User: The target is the conjugal transfer protein TraD from Trichuris suis, possibly just one domain of it, and the binder is an 80-residue minibinder.

Target sequence: MQTRTQDELNNDLAKLNNDFNAWKTKKDAKLLKLYQAKSAMEAKGEDCANASQKIKDLEMQISQRQAKLEKALGRIYERMYKAGASANAKKARQERTHHLCNLGGLVEKAGLGDMAPAALLGMLLQQAEYLQANPAILNRWTERGQVALNEKQID

Starting binder sequence: GKTEDEKLEELINLVRKKAKEKIKKYGPYSLDSPEVVEEIQDEVVEEFGKDSGWSDDVIRKVVRITVDQVANAVLQALNN

Predicted complex (target, then binder):
Amino acid sequence: MQTRTQDELNNDLAKLNNDFNAWKTKKDAKLLKLYQAKSAMEAKGEDCANASQKIKDLEMQISQRQAKLEKALGRIYERMYKAGASANAKKARQERTHHLCNLGGLVEKAGLGDMAPAALLGMLLQQAEYLQANPAILNRWTERGQVALNEKQID
Amino acid sequence: GKTEDEKLEELINLVRKKAKEKIKKYGPYSLDSPEVVEEIQDEVVEEFGKDSGWSDDVIRKVVRITVDQVANAVLQALNN
């Protein structure tokens, strides 16, 4: 069994996201046309049950594909984490402390380092609830966060 | 009147305009905020919906789809 490199895993991420985005763009265009047709039928007082069913079917198709993407991305992120962790078993016992310090560093990088603990937790709980209702946001949060993580530190 | 295609194009262009205004006001990541998306929905329903013949629910769905597309494009531009 061959271990995948970080570069190979990053290429897998890019391919999954690009394929999904191309597919979704086509589906969104169809969905917008269906909503347009539904509005025209509603304005004339016509029965729009067929248009509504097509919308429901297409939205379910998008939701199911989105869920498959999230699962596939999650497996790749897990492999990237495990590959780093298994590189040094002795370092792995220190990993919880470094992990917690890294999370605190993210809070500081976001400009929230002076936020009272209860307020910070309340904010995080609200966003966790939003994530449960809108799973697609995780991809955009991850991409935004990766941009910030890739920023050069210039002194 | 306007054709159905002209109405849809008008709506999408209004949404894009609103999304760009929110980015200018709140920053490039603002379209990820559900509160900002709701602001755009409310504004577009008010400005487009009164004379359109389209229900508020349909308008809000079109706004969400279009804002999603703008947000994705902005994120891709920032990653380059």

Where does the binder sit?

Expert: It sits on a helical site that includes the target's Asp28, Leu31, Leu32, Lys33, Tyr35 and Gln36, along with Tyr130, Arg140 and Arg144 further down the chain. The binder meets it with three helices and their connecting loops. All structures here are predicted, and each verdict on binding comes from a computed assessment of the interface, not a measurement.

User: What does Glu4Pro do in the binder's first helix?

Expert: It is predicted to be neutral, so the starting design remains the current lead. Glu4 makes a backbone hydrogen bond to the target's Gln36 and packs against Gln36 and Ala40. Proline loses the Ala40 contact but keeps the rest, which suggests that the acidic side chain is dispensable.

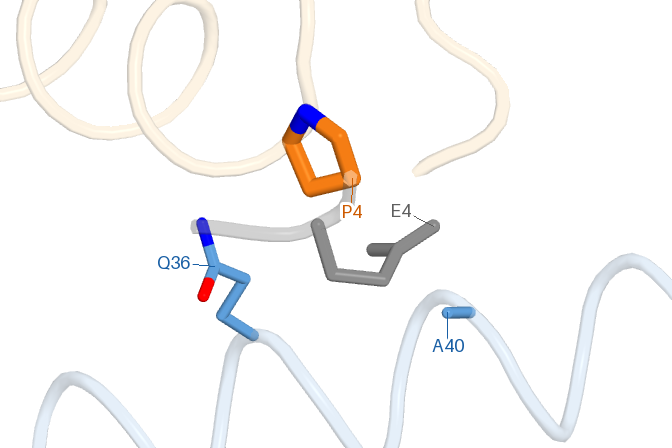
Glu4Pro near the target's Gln36 and Ala40, with the old side chain in gray, the new one in orange and target residues in blue. Dashes in these pictures mark polar contacts in a single prediction; the text follows the consensus of the predictions, so the two can differ.

User: What about Leu8Ser with Asp32Phe?

Expert: The pair is predicted to be deleterious. In the current lead, Leu8 rests against the target's Gln36, while the loop residue Asp32 touches the target's Ile137 and forms a salt bridge with Arg140. The new design has no reliable pose. Serine offers less nonpolar surface and phenylalanine has no charge, so either could be responsible.

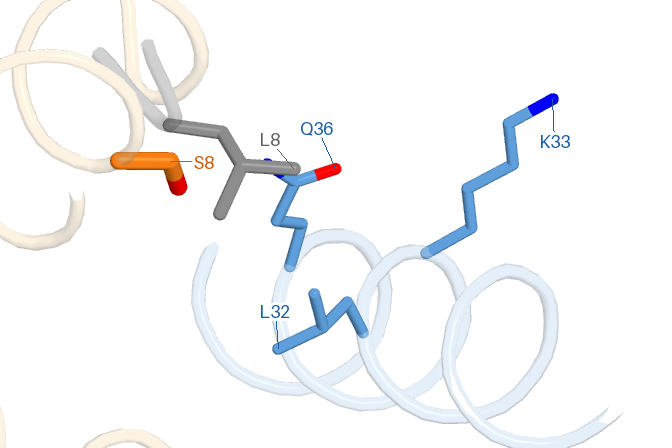
Leu8Ser with the target's Leu32, Lys33 and Gln36.

User: And Glu4Lys with Leu31Met?

Expert: The prediction is deleterious, and the binder cannot be placed with confidence. Lysine reverses the charge beside the target's Gln36 and Ala40, while the binder's Leu31 is a loop residue with no stable target contact to lose. The effects cannot be separated.

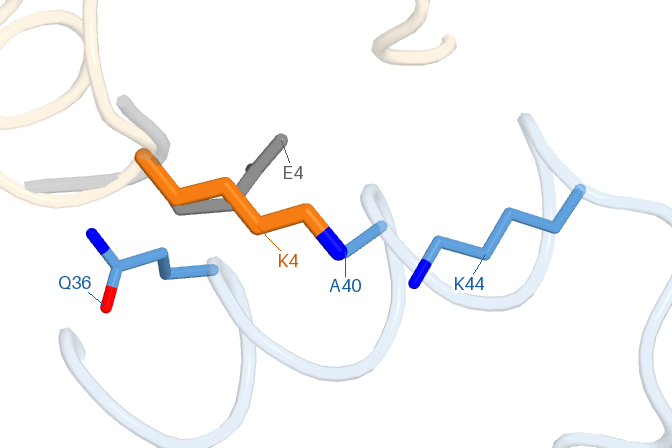
Glu4Lys overlaid on the earlier pose, near the target's Gln36, Ala40 and Lys44.

User: How do Lys61His and Leu75Ala fare in the third helix?

Expert: They are predicted to be deleterious together. Lys61 lies against the target's Tyr35, and Leu75 against its Arg140, Glu143 and Arg144. Both replacements are shorter and may give up packing, though no dependable pose emerges to show it.

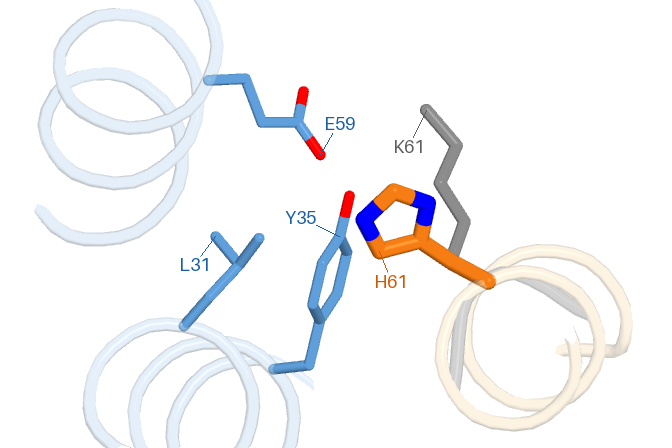
Lys61His overlaid on the earlier pose, with the target's Leu31, Tyr35 and Glu59.

User: What happens with Thr66Val and Asn72Val?

Expert: This design is predicted to be beneficial and becomes the current lead. Before and after, position 66 only grazes the target's Leu32, and position 72 its Asn21. Elsewhere, the binder's Val62 gains packing on the target's Tyr35. Replacing two polar side chains with valine may subtly reseat the third helix, but these light contacts do not reveal which mutation helps.

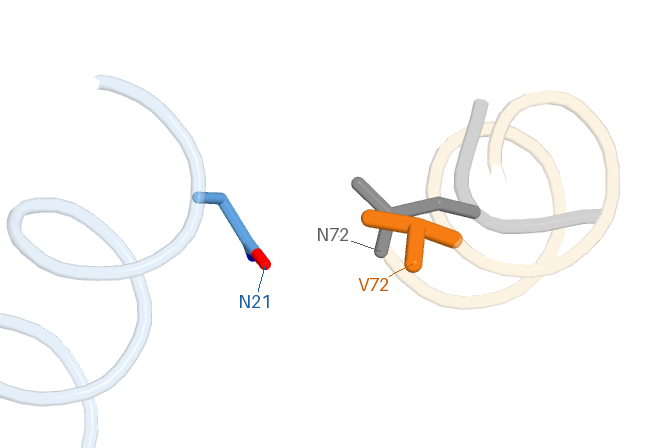
Asn72Val beside the target's Asn21.

User: What about Glu4Ser with Lys61Phe?

Expert: The pair is predicted to be strongly deleterious, leaving no trustworthy pose. Serine shortens the side chain by the target's Gln36 and Ala40. Phenylalanine puts a rigid ring where flexible lysine lies along the target's Tyr35, and it may fit poorly, although it is not tested alone.

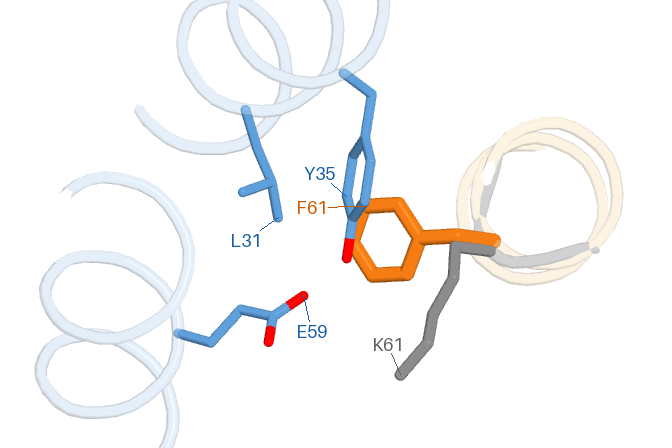
Lys61Phe overlaid on the earlier pose, near the target's Leu31, Tyr35 and Glu59.

User: And Ile12Ala with Val58Thr?

Expert: These are predicted to be deleterious. Ile12, in the first helix, brushes the target's Leu32, and alanine loses that contact. Threonine, in the third helix, packs on the target's Tyr35 as valine does, without adding a hydrogen bond. The smaller residue at 12 might also loosen the binder's own packing.

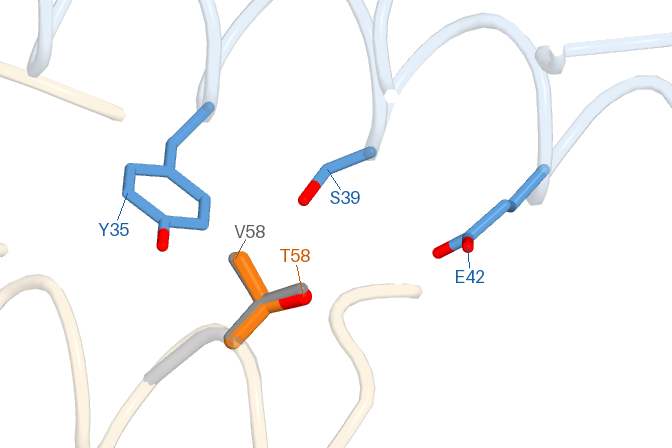
Val58Thr with the target's Tyr35, Ser39 and Glu42, the old binder overlaid on the new pose.

User: What does Leu8Glu do?

Expert: A strongly deleterious effect is predicted. In the current lead, Leu8 packs against the target's Leu32 and Gln36, whereas the glutamate design has no credible pose. As this mutation comes alone, position 8 clearly matters to the prediction, probably because a charge is costly against that nonpolar leucine.

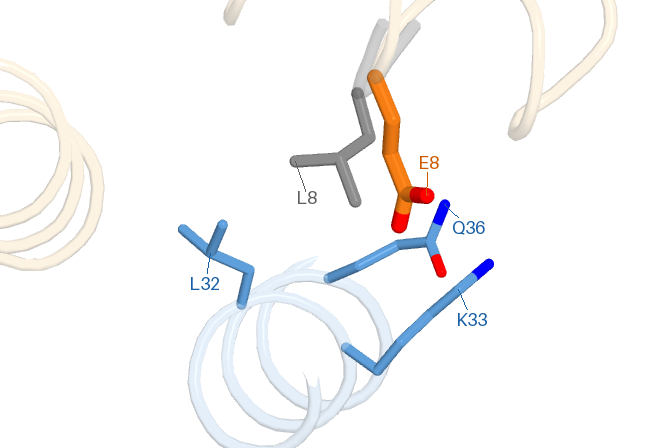
Leu8Glu overlaid on the earlier pose, facing the target's Leu32, Lys33 and Gln36.

User: How about Val58Met?

Expert: It is predicted to be beneficial, and the current lead now carries it. Valine packs only on the target's Tyr35, while the longer methionine also reaches Lys38. The binder's Trp54 gains packing on Tyr35, its Ser55 hydrogen-bonds to the target's Glu42, and its Lys61 forms a salt bridge with the target's Glu59. These gains apparently outweigh Glu4 leaving the target's Ala40 and Ile65 leaving the target's Leu31 and Tyr35.

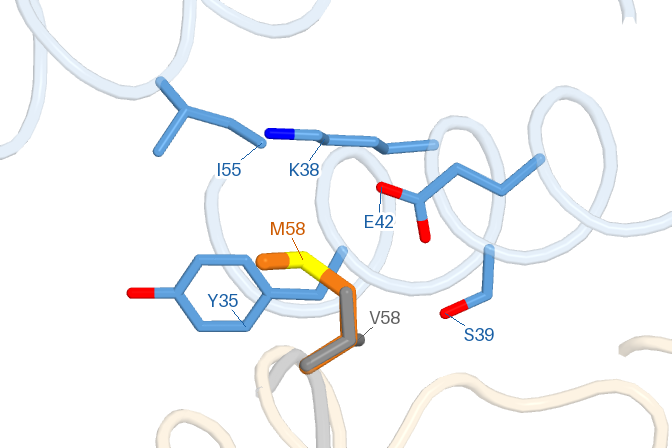
Val58Met with the target's Tyr35, Lys38, Ser39, Glu42 and Ile55, the old binder overlaid on the new pose.

User: What about Met58Asn with Leu75Val?

Expert: The combination is predicted to be beneficial, making it the current lead. Asparagine gives up the target's Lys38 but stays on Tyr35, and its amide hydrogen-bonds to Ser39 and Glu42. Leu75, by now packing only on the target's Glu143, becomes a valine that scarcely reaches it.

The binder's Glu4 and Ile65 recover their lost packing, while the Ser55 hydrogen bond, the Lys61 salt bridge and a hydrogen bond from its Gln69 to the target's Asp28 disappear. Asparagine's polar contacts are a plausible source of the gain, though Val75 may contribute.

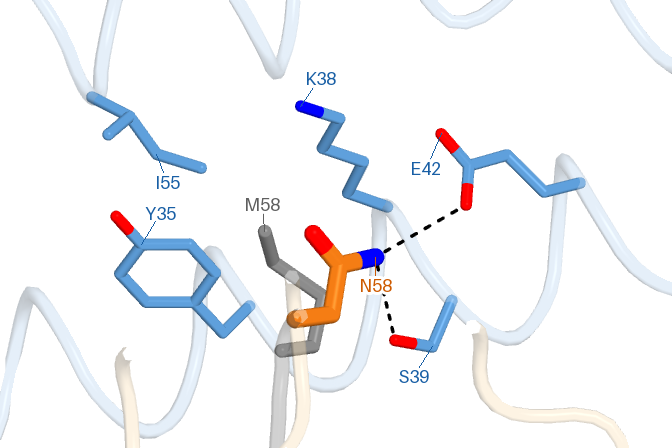
Met58Asn among the target's Tyr35, Lys38, Ser39, Glu42 and Ile55.

User: And Val62Phe with Ile65Val?

Expert: Strongly deleterious is the prediction, with no convincing placement of the binder. Val62 packs on the target's Leu32 and Tyr35, and Ile65 covers those along with Asp28 and Leu31. Both replacements are still hydrophobic, so shape is the likely issue: phenylalanine may crowd the patch, or valine may underfill it.

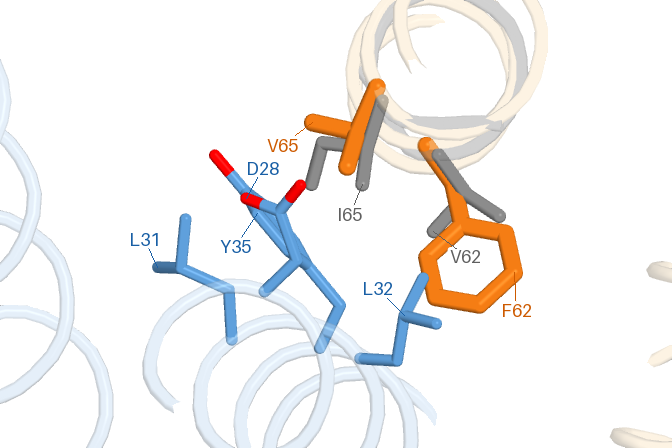
Val62Phe and Ile65Val overlaid on the earlier pose, with the target's Asp28, Leu31, Leu32 and Tyr35.

User: What does Val72His do?

Expert: It is predicted to be deleterious. Valine lightly touches the target's Asn21, and histidine holds no consistent target contact. A compact nonpolar residue may suit this spot better, but so faint a contact explains little.

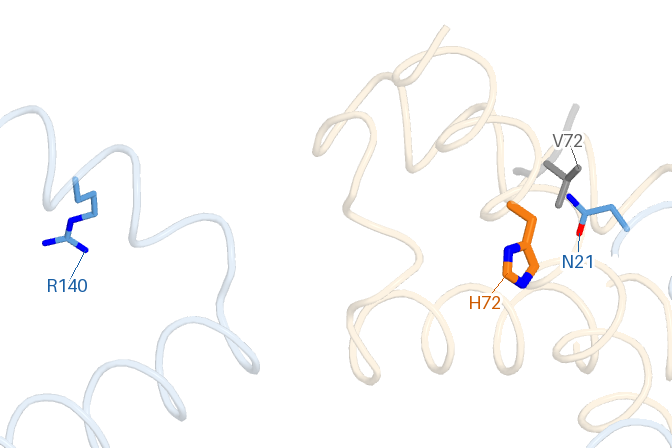
Val72His near the target's Asn21 and Arg140.

User: How do Glu35Leu and Ala71Gly fare?

Expert: They come out neutral in the prediction and are not carried forward. Position 35, in the binder's second helix, has no lasting target contact as either residue. Glycine at 71 loses only a glancing touch on the target's Arg140, so the interface has little at stake.

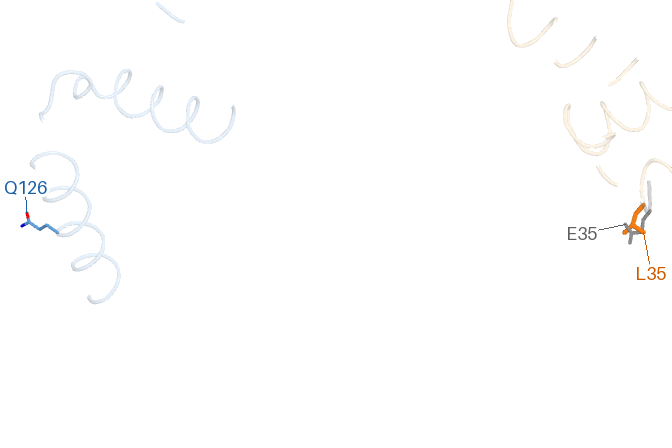
Glu35Leu near the target's Gln126.

User: What about Glu4Asp with Asn58Val?

Expert: This design is predicted to be strongly deleterious. Aspartate keeps the backbone hydrogen bond and packing with the target's Gln36 but loses Ala40. Valine stays on the target's Tyr35 but cannot hydrogen-bond to Ser39 or Glu42. The binder's Trp54 also leaves Tyr35, and renewed contacts from its Gln69 and Val75 to the target's Asp28 and Glu143, respectively, do not compensate. Since proline at 4 loses Ala40 without a penalty, position 58 is the likelier cause.

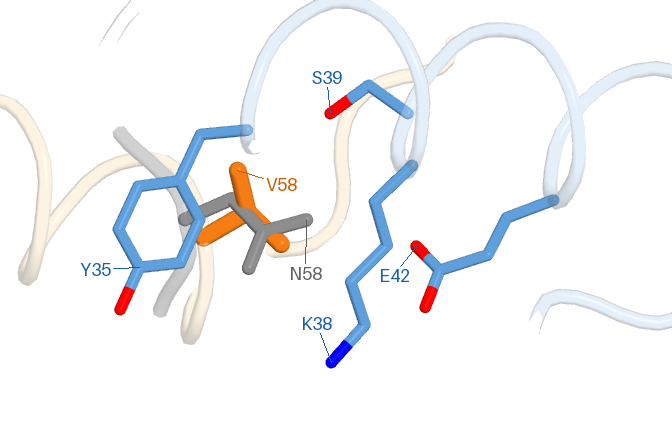
Asn58Val with the target's Tyr35, Lys38, Ser39 and Glu42.

User: And Pro34Phe with Val72Pro?

Expert: A deleterious result is predicted. Pro34, in the second helix, packs on the target's Tyr130, and phenylalanine fails to keep that contact. Proline at 72 loses the light touch on the target's Asn21 and, lacking a backbone amide hydrogen, could distort the third helix. Either might explain the decline.

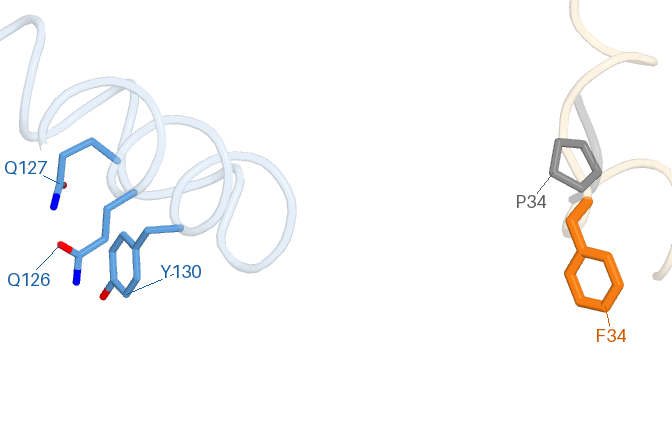
Pro34Phe near the target's Gln126, Gln127 and Tyr130.

User: What happens with Tyr29Lys and Asp32Arg?

Expert: The pair is predicted to be neutral, and the current lead stays. Tyr29 packs on the target's Arg144 and Asp32 forms a salt bridge with its Arg140, yet neither replacement engages the target steadily. These loop contacts appear to add little, perhaps because they are exposed to water.

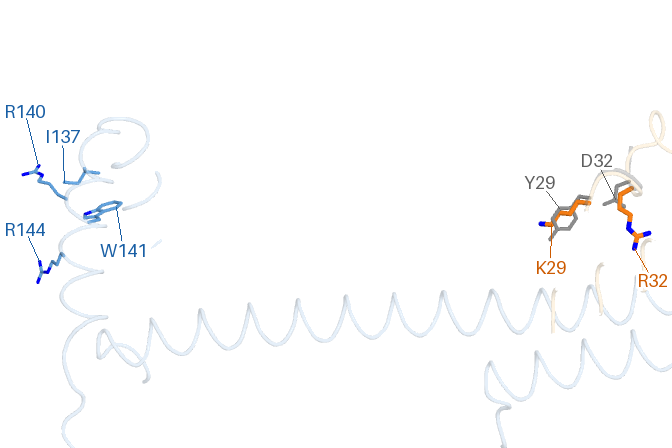
Tyr29Lys and Asp32Arg with the target's Ile137, Arg140, Trp141 and Arg144.

User: How about Leu8Val with Asp32Ser?

Expert: They are predicted to be strongly deleterious. The shorter valine keeps the target's Gln36 but no longer reaches its Leu32, and serine loses the Arg140 salt bridge. The binder's Asp5 also loses its salt bridge to the target's Lys33, and its Trp54 comes off the target's Tyr35. Because the previous design tolerates losing the Arg140 bridge, shortening Leu8 is the more probable cause.

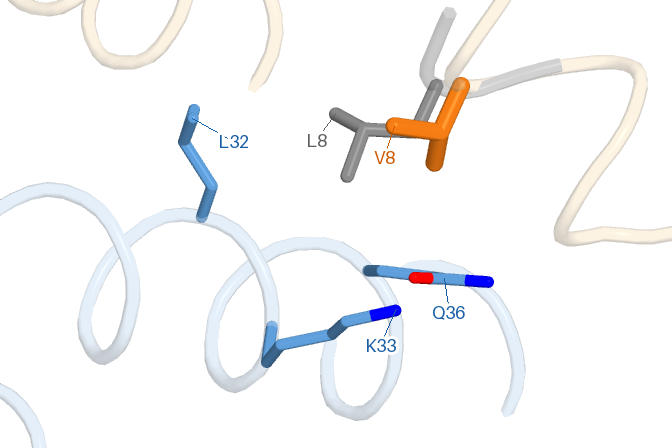
Leu8Val beside the target's Leu32, Lys33 and Gln36.

User: And Glu4Tyr with Ile65Asn?

Expert: The predicted effect is strongly deleterious, and no reliable pose is found. Tyrosine adds bulk by the target's Gln36 and Ala40, while asparagine puts a polar amide where Ile65 covers the target's Asp28, Leu31, Leu32 and Tyr35. Losing that largely nonpolar packing is a reasonable explanation, but tyrosine may share the blame.

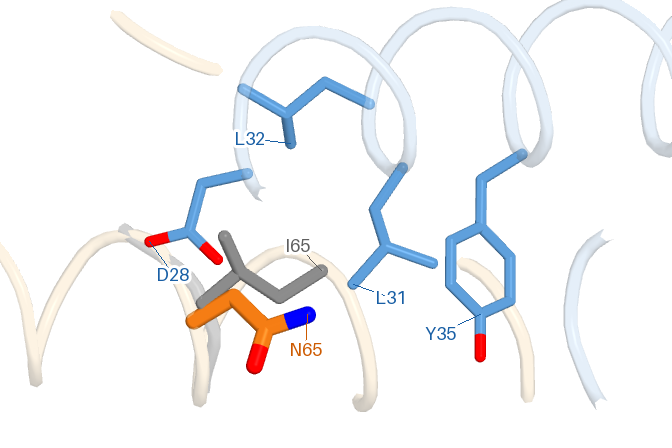
Ile65Asn overlaid on the earlier pose, with the target's Asp28, Leu31, Leu32 and Tyr35.

User: Which design is best overall?

Expert: It is the one carrying Val58Asn, Thr66Val, Asn72Val and Leu75Val. It is predicted to be far better than the start, and its interface is modelled with confidence.

Final binder sequence: GKTEDEKLEELINLVRKKAKEKIKKYGPYSLDSPEVVEEIQDEVVEEFGKDSGWSDDNIRKVVRIVVDQVAVAVVQALNN

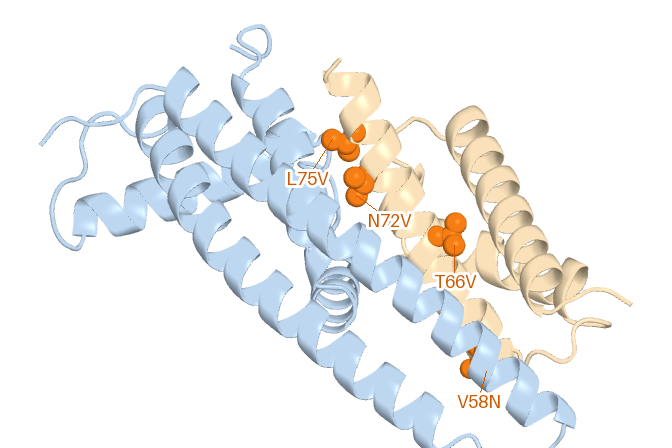
The whole final complex, with the target in pale blue, the binder in pale orange and side chains that differ from the start as orange spheres.

User: So what does this target want from a binder?

Expert: The predictions favor close packing around the target's Leu32, Tyr35 and Gln36. On the binder, that means leucine at 8, valine at 62 and isoleucine at 65, supported by Trp54 and the long, flexible Lys61. At 58, they favor a side chain that touches Tyr35 and engages its neighbors too, either methionine packing on Lys38 or, in the best design, asparagine hydrogen-bonding to Ser39 and Glu42. The binder's first helix also holds Gln36 through the backbone of residue 4 and through Asp5, which pairs with the target's Lys33. Valines at 66 and 72 are favored as a pair, while the contacts from binder positions 29, 32 and 71 look dispensable.

The predictions argue most directly against glutamate at 8 and histidine at 72. With less certainty, because the mutations come in pairs, they also disfavor shortening Leu8, rings at 61 or 62, a smaller or polar residue at 65, a return to valine at 58, and proline within the third helix.